The target is a PD-(D/E)XK endonuclease-like domain-containing protein from a Methanomicrobiales archaeon.

Target sequence: MQRVKQEFCELPFVITFNGKRVTGKIDRLCERGDGTWMVIDYKSEGVVPEEYALVAETYAVSMGIYVEAARQILPGKTVEGWLYFTETGEFWNAGT

Starting nanobody, numbered sequentially along its chain: QVQLQESGGGLVQAGGSLRLSCAASRSLDDIFATNWYRQPPGMQRELVATINSLGSTAYADSVKGRFTISRDRARNTVYLQMNSLKPEDTGVYYCNAKVLREEVVEVLDYWGQGTQVTVSS

Here is the predicted structure of the unmutated complex.
């Protein structure tokens, strides 16, 4: 990831999801130079590159909730979900 | 708050099959992902298969085409069908459940006790 325009770390949120009040915290929410916002969820477990797709599938549900929270916070903005694997320093696009 | 009980491990000759079961103490709809890990002798635990609450599955390259993860919602049980077993599949197999804390998006991990799989050559 190159330069970002804005970023928020450990961003708490409160949203309505499926008719329920849901709270949580986004590890990192940042705006790229092109105006796209990235929800970044950190994975600190020892994940090797061969496992990235497997881990992304494992966490798809919770990522979906984080992306929805960011979309409610940032109406009208493009939001992408990303995993960051802290042991290797690599990003993985988990989609929208 | 989620108890997982693995079963189905044992000794099998290379080329054989086993089916592992992981019975959960609560509805699989409350578990956003169930995983099978394995720990080969003297090695680190590795993720081999995942099934999420949306029904999507993924596999480690080393087991693709040989292993199938599935679930039975009525019995709150996740299965790992292991076919064409090889000696390198030997290890302790663990069931892992990932659960969101109620009304808070916080991931909690629950682990079973493990079941031994030994594949003889």
């Amino acid at each position: 990831m190159q330069r970002v325009k804005q970023e928020f770390c450990e961003l708490p949120f409160v949203i309505t999801f499926n008719g329920k009040r849901v709270t949580g915290k986004i590890d990192r929410l940042c705006e790229r130079g092109d105006g796209t916002w990235m929800v970044i969820d950190y994975k600190s477990e020892g994940v090797v590159p061969e496992e990235y797709a497997l881990v992304a599938e494992t966490y798809a549900v919770s990522m979906g909730i984080y992306v929805e929270a960011a979309r409610q916070i940032l109406p009208g903005k493009t939001v992408e979900g990303w995993l960051y694997f802290t042991e290797t320093g690599e990003f993985w696009n988990a989609g929208t | 708050q989620v108890q997982l009980q693995e079963s189905g491990g044992g000794l099998v000759q290379a080329g054989g099959s086993l089916r592992l079961s992981c019975a959960a103490s609560r509805s699989l709809d409350d578990i956003f992902a169930t995983n099978w890990y394995r720990q080969p002798p003297g090695m680190q635990r590795e993720l081999v298969a995942t099934i999420n609450s949306l029904g999507s599955t993924a596999y480690a390259d080393s087991v693709k085409g040989r292993f199938t993860i599935s679930r039975d919602r009525a019995r709150n049980t996740v299965y790992l069908q292991m076919n064409s077993l090889k000696p390198e599949d030997t290890g302790v197999y663990y069931c892992n459940a990932k659960v969101l804390r109620e009304e808070v998006v916080e991931v909690l991990d629950y682990w079973g006790q493990g079941t031994q799989v030994t594949v003889s050559s």

Every structure and binding verdict here comes from computer prediction rather than measurement.

Round 1. What happens to binding when the nanobody carries K98I and V104A?

Result: Predicted binding deteriorates sharply. In CDR3, binder K98 lies against target T58 and Y59 and hydrogen-bonds to the latter, while V104 only grazes target T23. The variant cannot be placed reliably. Isoleucine lacks lysine's reach and polar tip, which may matter, but neither mutation is tested alone.

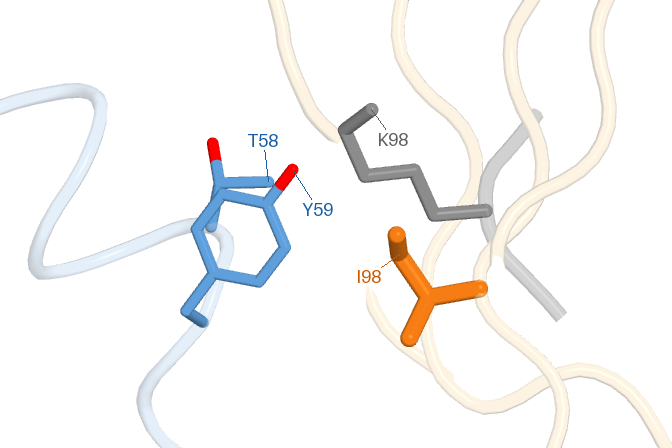
K98I beside target T58 and Y59, with the old side chain gray, the new one orange and target residues blue. Each close-up shows one of several predicted models, with close polar atoms joined by dashes; the description keeps to bonds found in a majority of the models.

Round 2. Would a variant with T50R and E103D outcompete the parent sequence?

Result: No, it is predicted to lose badly. Binder T50, in CDR2, nestles against target L54 and E57 and hydrogen-bonds to T58, so arginine may be too large there. E103, in CDR3, holds target T23 through its backbone, which aspartate could also do. No trustworthy pose emerges to check either idea.

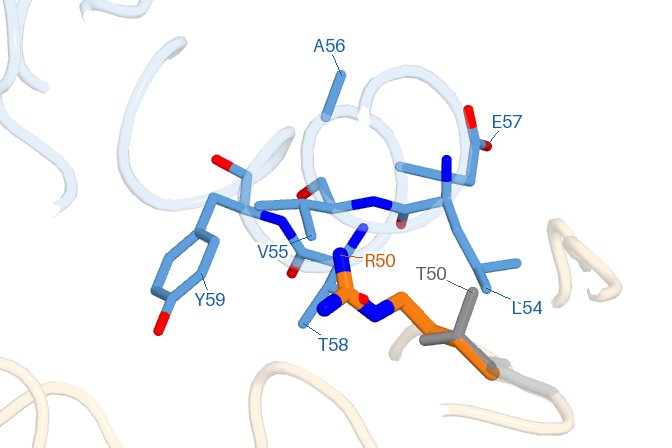
T50R overlaid on the parent pose, near target L54, E57 and T58.

Round 3. What would you expect A58H and V105M to do to binding strength?

Result: They are predicted to weaken it greatly. Binder A58, in CDR2, touches target L54 and E57, and V105, in CDR3, rests against target F13 and Y66. Both replacements are longer, and methionine gives up the branching that favors an extended backbone. The variant's placement is too uncertain to single out a cause.

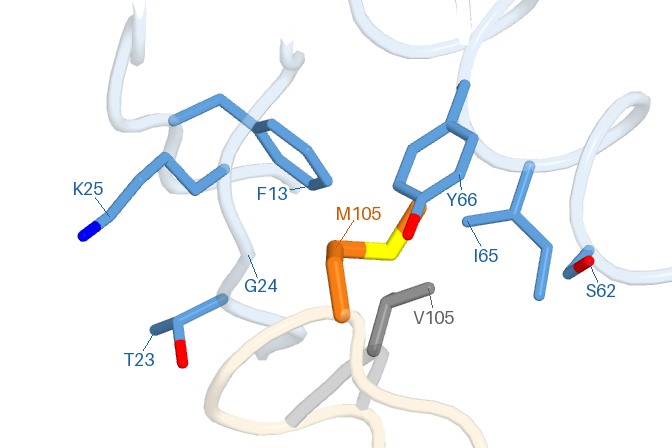
V105M overlaid on the parent pose, near target F13, T23, I65 and Y66.

Round 4. Do N35F and Y59H improve binding, or are they a liability?

Result: They are a severe predicted liability, leaving no dependable pose. Binder N35, in CDR1, hydrogen-bonds to target T58, whereas the binder's Y59, in CDR2, merely brushes target L54. A phenyl ring may crowd target T58.

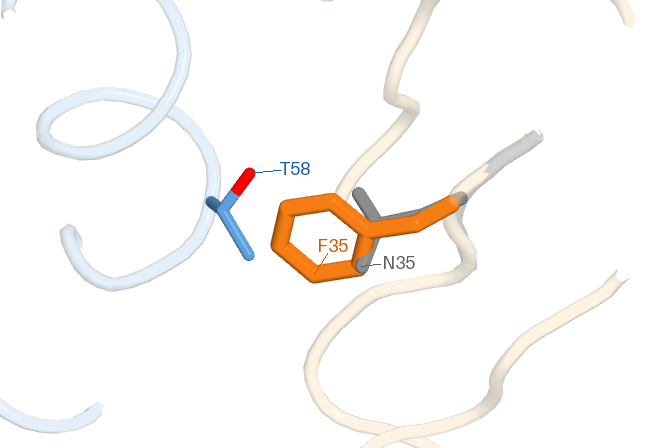
N35F overlaid on the parent pose, beside target T58.

Round 5. Do E103R and V105I damage binding?

Result: They don't; predicted binding is stable. Both CDR3 positions keep their backbone hydrogen bonds to target T23, which may explain why the charge reversal is tolerated. Isoleucine adds target V22 and I65 to valine's contacts, while binder S56 loses its packing against target E57. With no net gain, the parent sequence stays.

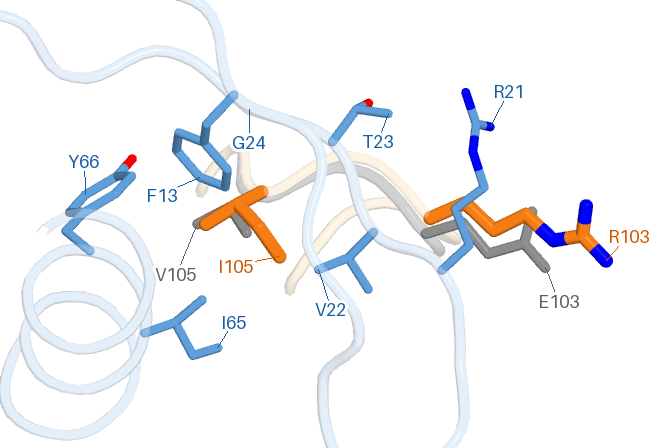
V105I and E103R with target F13, V22, T23, I65 and Y66.

Round 6. What is your verdict on N35P and V107M: a help, a hindrance or neither?

Result: Neither, by prediction. Proline gives up the hydrogen bond to target T58, and methionine, in CDR3, leans on target Y59 as valine does. Binder K98 loses its hydrogen bond, but F32 gains contact with target S62 and I65, perhaps compensating. Neither mutation is kept.

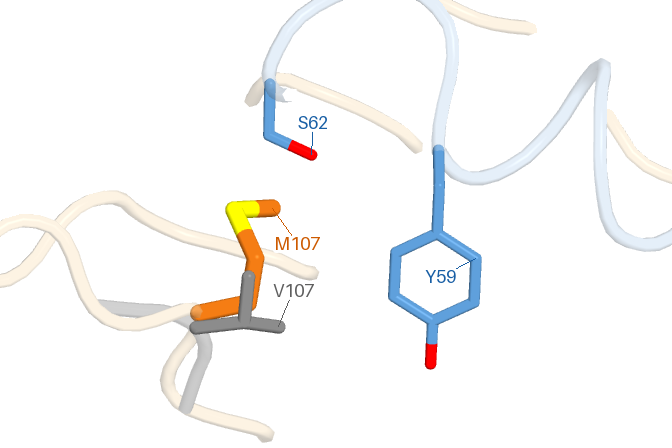
V107M beside target Y59 and S62.

Round 7. What happens to binding with A33Y and N35S?

Result: Predicted binding falls steeply, and the model finds no convincing arrangement. In the parent sequence, both CDR1 residues meet target T58. Since position 35 has just lost its hydrogen bond without net harm, the bulky tyrosine is the likelier problem.

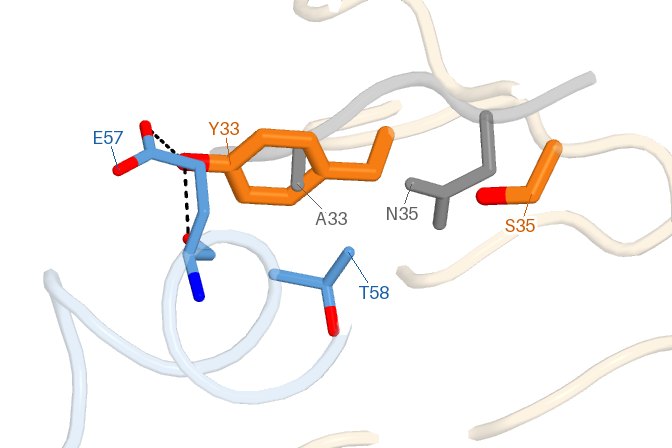
A33Y and N35S near target E57 and T58.

Round 8. Would a variant with F32Y and S53R outcompete the parent sequence?

Result: No, it is expected to lose. Binder F32, in CDR1, contacts target Y59 and V61; tyrosine trades Y59 for T58, perhaps to accommodate its hydroxyl. In CDR2, S53 skims target V61, and arginine finds no lasting partner. Binder N35 and T50 also lose their hydrogen bonds to target T58, and binder E46 approaches the like-charged target E51.

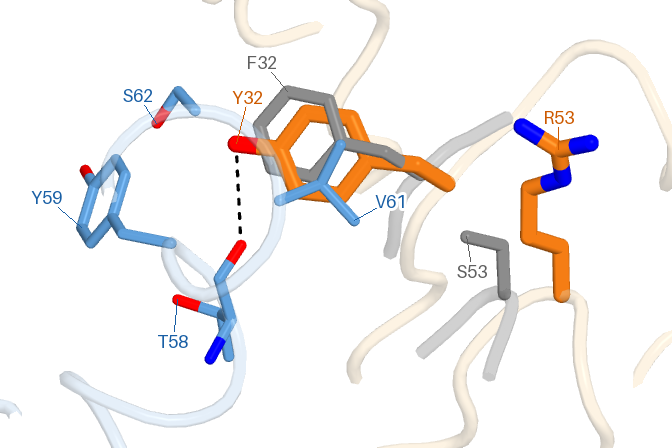
F32Y and S53R with target T58, Y59, V61 and S62.

Round 9. What would you expect S56R and Y59F to do to binding strength?

Result: They are predicted to strengthen it. In CDR2, serine's hydrogen bond to target E57 becomes an arginine salt bridge, plausibly a better match for that negative charge. Binder position 59 still only brushes target L54, while framework L47 gains contact with target V55 and T58. Both mutations enter the parent sequence.

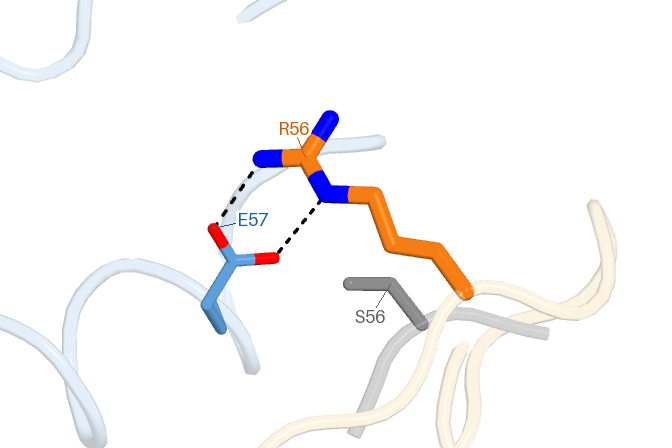
S56R beside target E57.

Round 10. Do E103W and V105R improve binding, or are they a liability?

Result: They are a major predicted liability. The nanobody adopts a different pose, and both positions lose their backbone bonds to target T23. Tryptophan just reaches target R32, and arginine has no stable contact. A charge probably suits valine's hydrophobic site among target F13, I65 and Y66 poorly.

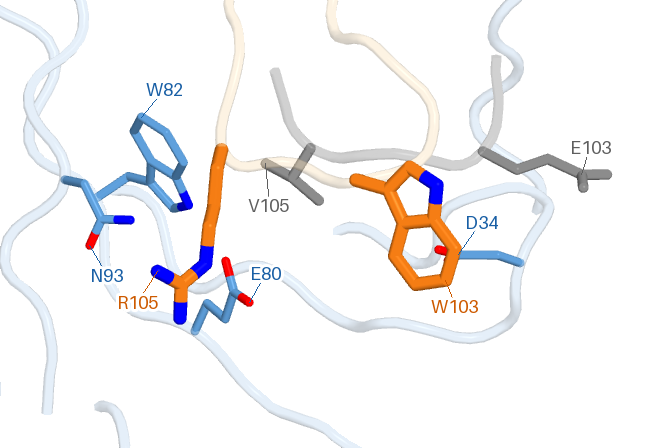
V105R and E103W, with the old binder overlaid on the new pose, near target D34, E80, W82 and N93.

Round 11. Do F32M and V104P damage binding?

Result: They don't; predicted binding improves. Binder F32 now touches target V61 and S62, and flexible methionine reaches Y59 as well. Proline only skirts target T23 and G24, so any contribution may come from stiffening CDR3. Binder N35 and T50 regain their hydrogen bonds to target T58. Both mutations are carried forward.

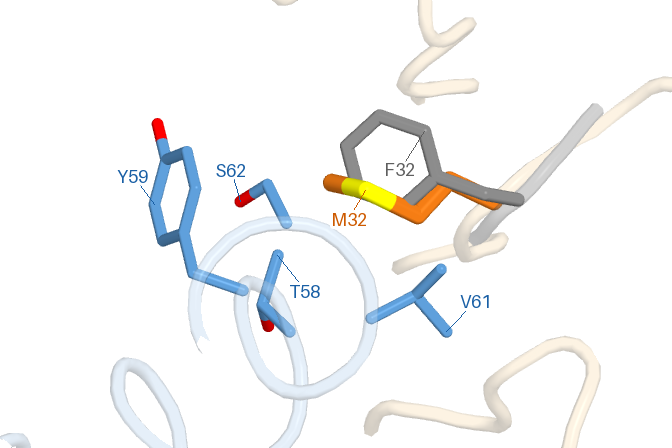
F32M among target T58, Y59, V61 and S62.

Round 12. Are F59M and K98W a help, a hindrance or neither?

Result: They are a large hindrance in the prediction. Binder position 59 remains peripheral, and tryptophan lies against target T58 and Y59 as lysine does. Elsewhere, hydrogen bonds to target T58 and E51 vanish, but these contacts hardly explain so large a drop. As in round 1, lysine may simply fit best.

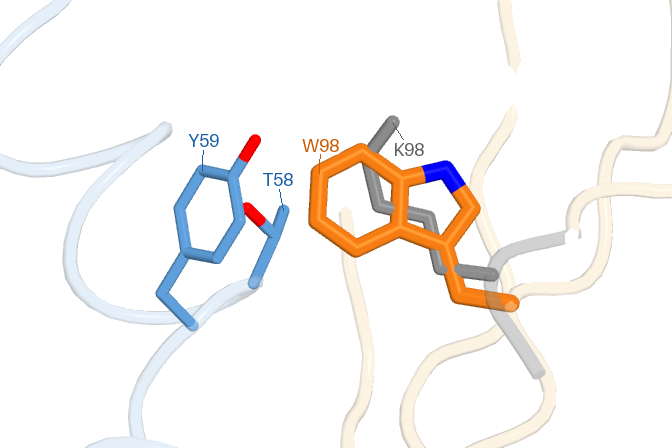
K98W beside target T58 and Y59.

Round 13. What happens to binding when the nanobody carries E102G and V105I?

Result: Binding is predicted to improve. Isoleucine keeps valine's backbone bond to target T23 and contact with Y66, and extends to the hydrophobic V22 and I65. Glycine surrenders binder E102's contact with target V22 and backbone bond to T23, while binder L100 settles against target S62. V105I brings no net gain in round 5, so context appears to matter, perhaps including glycine's flexibility. Both mutations join the parent sequence.

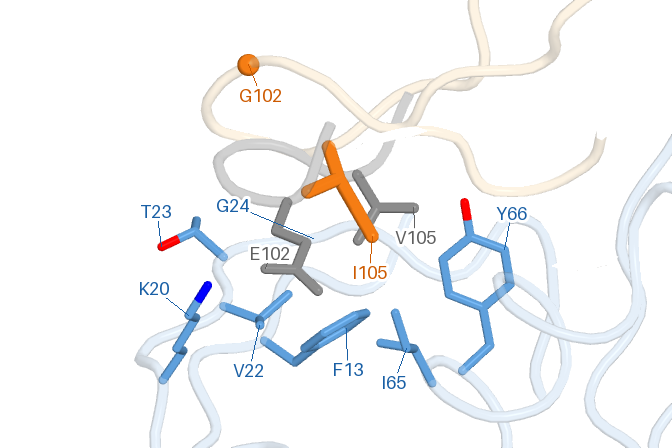
V105I and E102G with target V22, T23, I65 and Y66.

Round 14. Would a variant with L54M and A58Y outcompete the parent sequence?

Result: No, its predicted binding is weaker. In CDR2, binder L54 sits against target V61, whereas methionine only grazes A60 and V61. Tyrosine adds target L54 to alanine's contact with E57, but packing on target T58 and S62 loosens elsewhere. The larger ring may shift its neighbors, or leucine's shape may be missed.

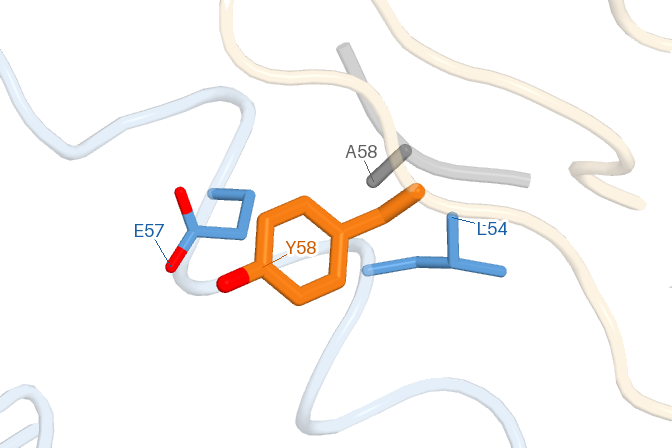
A58Y beside target L54 and E57.

Round 15. What would you expect L100V and P104V to do to binding strength?

Result: They are expected to weaken it. Shortening binder L100 leaves target S62 almost out of reach. P104 by now fits against target T23 and G24, whereas valine makes only glancing contact with T23. Thinner CDR3 packing may outweigh the backbone bond that binder E103 regains with target T23.

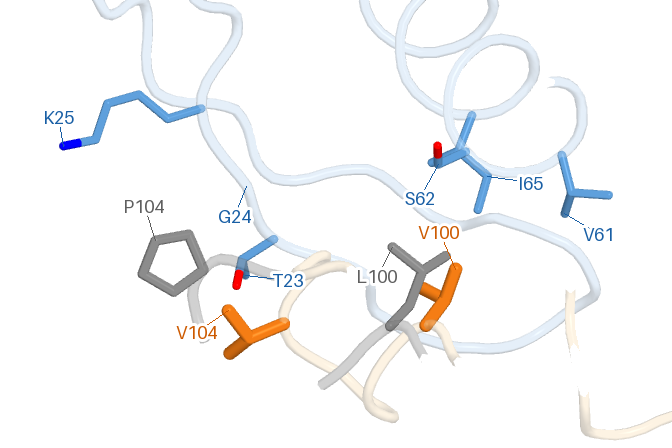
P104V and L100V near target T23, G24 and S62.

Round 16. Do F59K and L100F improve binding, or are they a liability?

Result: They are a predicted liability. Lysine, like the phenylalanine it replaces, scarcely meets target L54. At binder position 100, the new ring leaves target S62 for V61 and I65, and binder E103 and P104 lose their packing against target T23. The extra bulk may displace the loop.

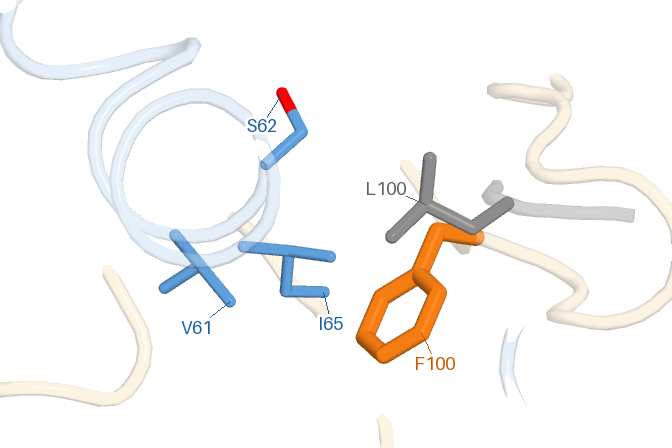
L100F with target V61, S62 and I65.

The best design comes from round 13 and is predicted to bind far better than the start. It carries F32M, S56R, Y59F, E102G, V104P and V105I.

Final sequence: QVQLQESGGGLVQAGGSLRLSCAASRSLDDIMATNWYRQPPGMQRELVATINSLGRTAFADSVKGRFTISRDRARNTVYLQMNSLKPEDTGVYYCNAKVLRGEPIEVLDYWGQGTQVTVSS

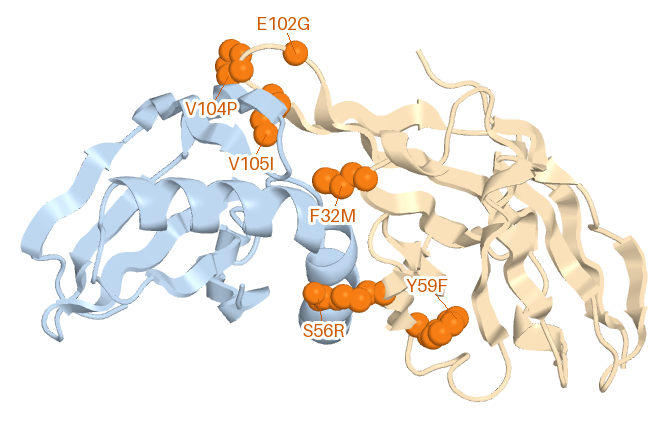
The final complex, with the target pale blue, the binder pale orange and side chains that differ from the start as orange spheres.

Because mutations come in pairs, individual preferences remain inferences. Along the target's helical surface, the predictions favor a positive R56 opposite target E57, compact residues at binder positions 33, 35 and 50 around target T58, and K98 against target T58 and Y59. Nonaromatic hydrophobic side chains complete that face: binder M32, L47, L54, L100 and V107.

At the target's strand, they favor a branched hydrophobic I105 that bonds to the backbone of target T23 and reaches V22, I65 and Y66. Binder G102 and P104 accompany it, with E103 forming a salt bridge to target R21. They disfavor variants with bulky residues at binder positions 33, 35, 50 or 58, a charge at 105, a smaller or larger residue at 100, or isoleucine or tryptophan in place of K98.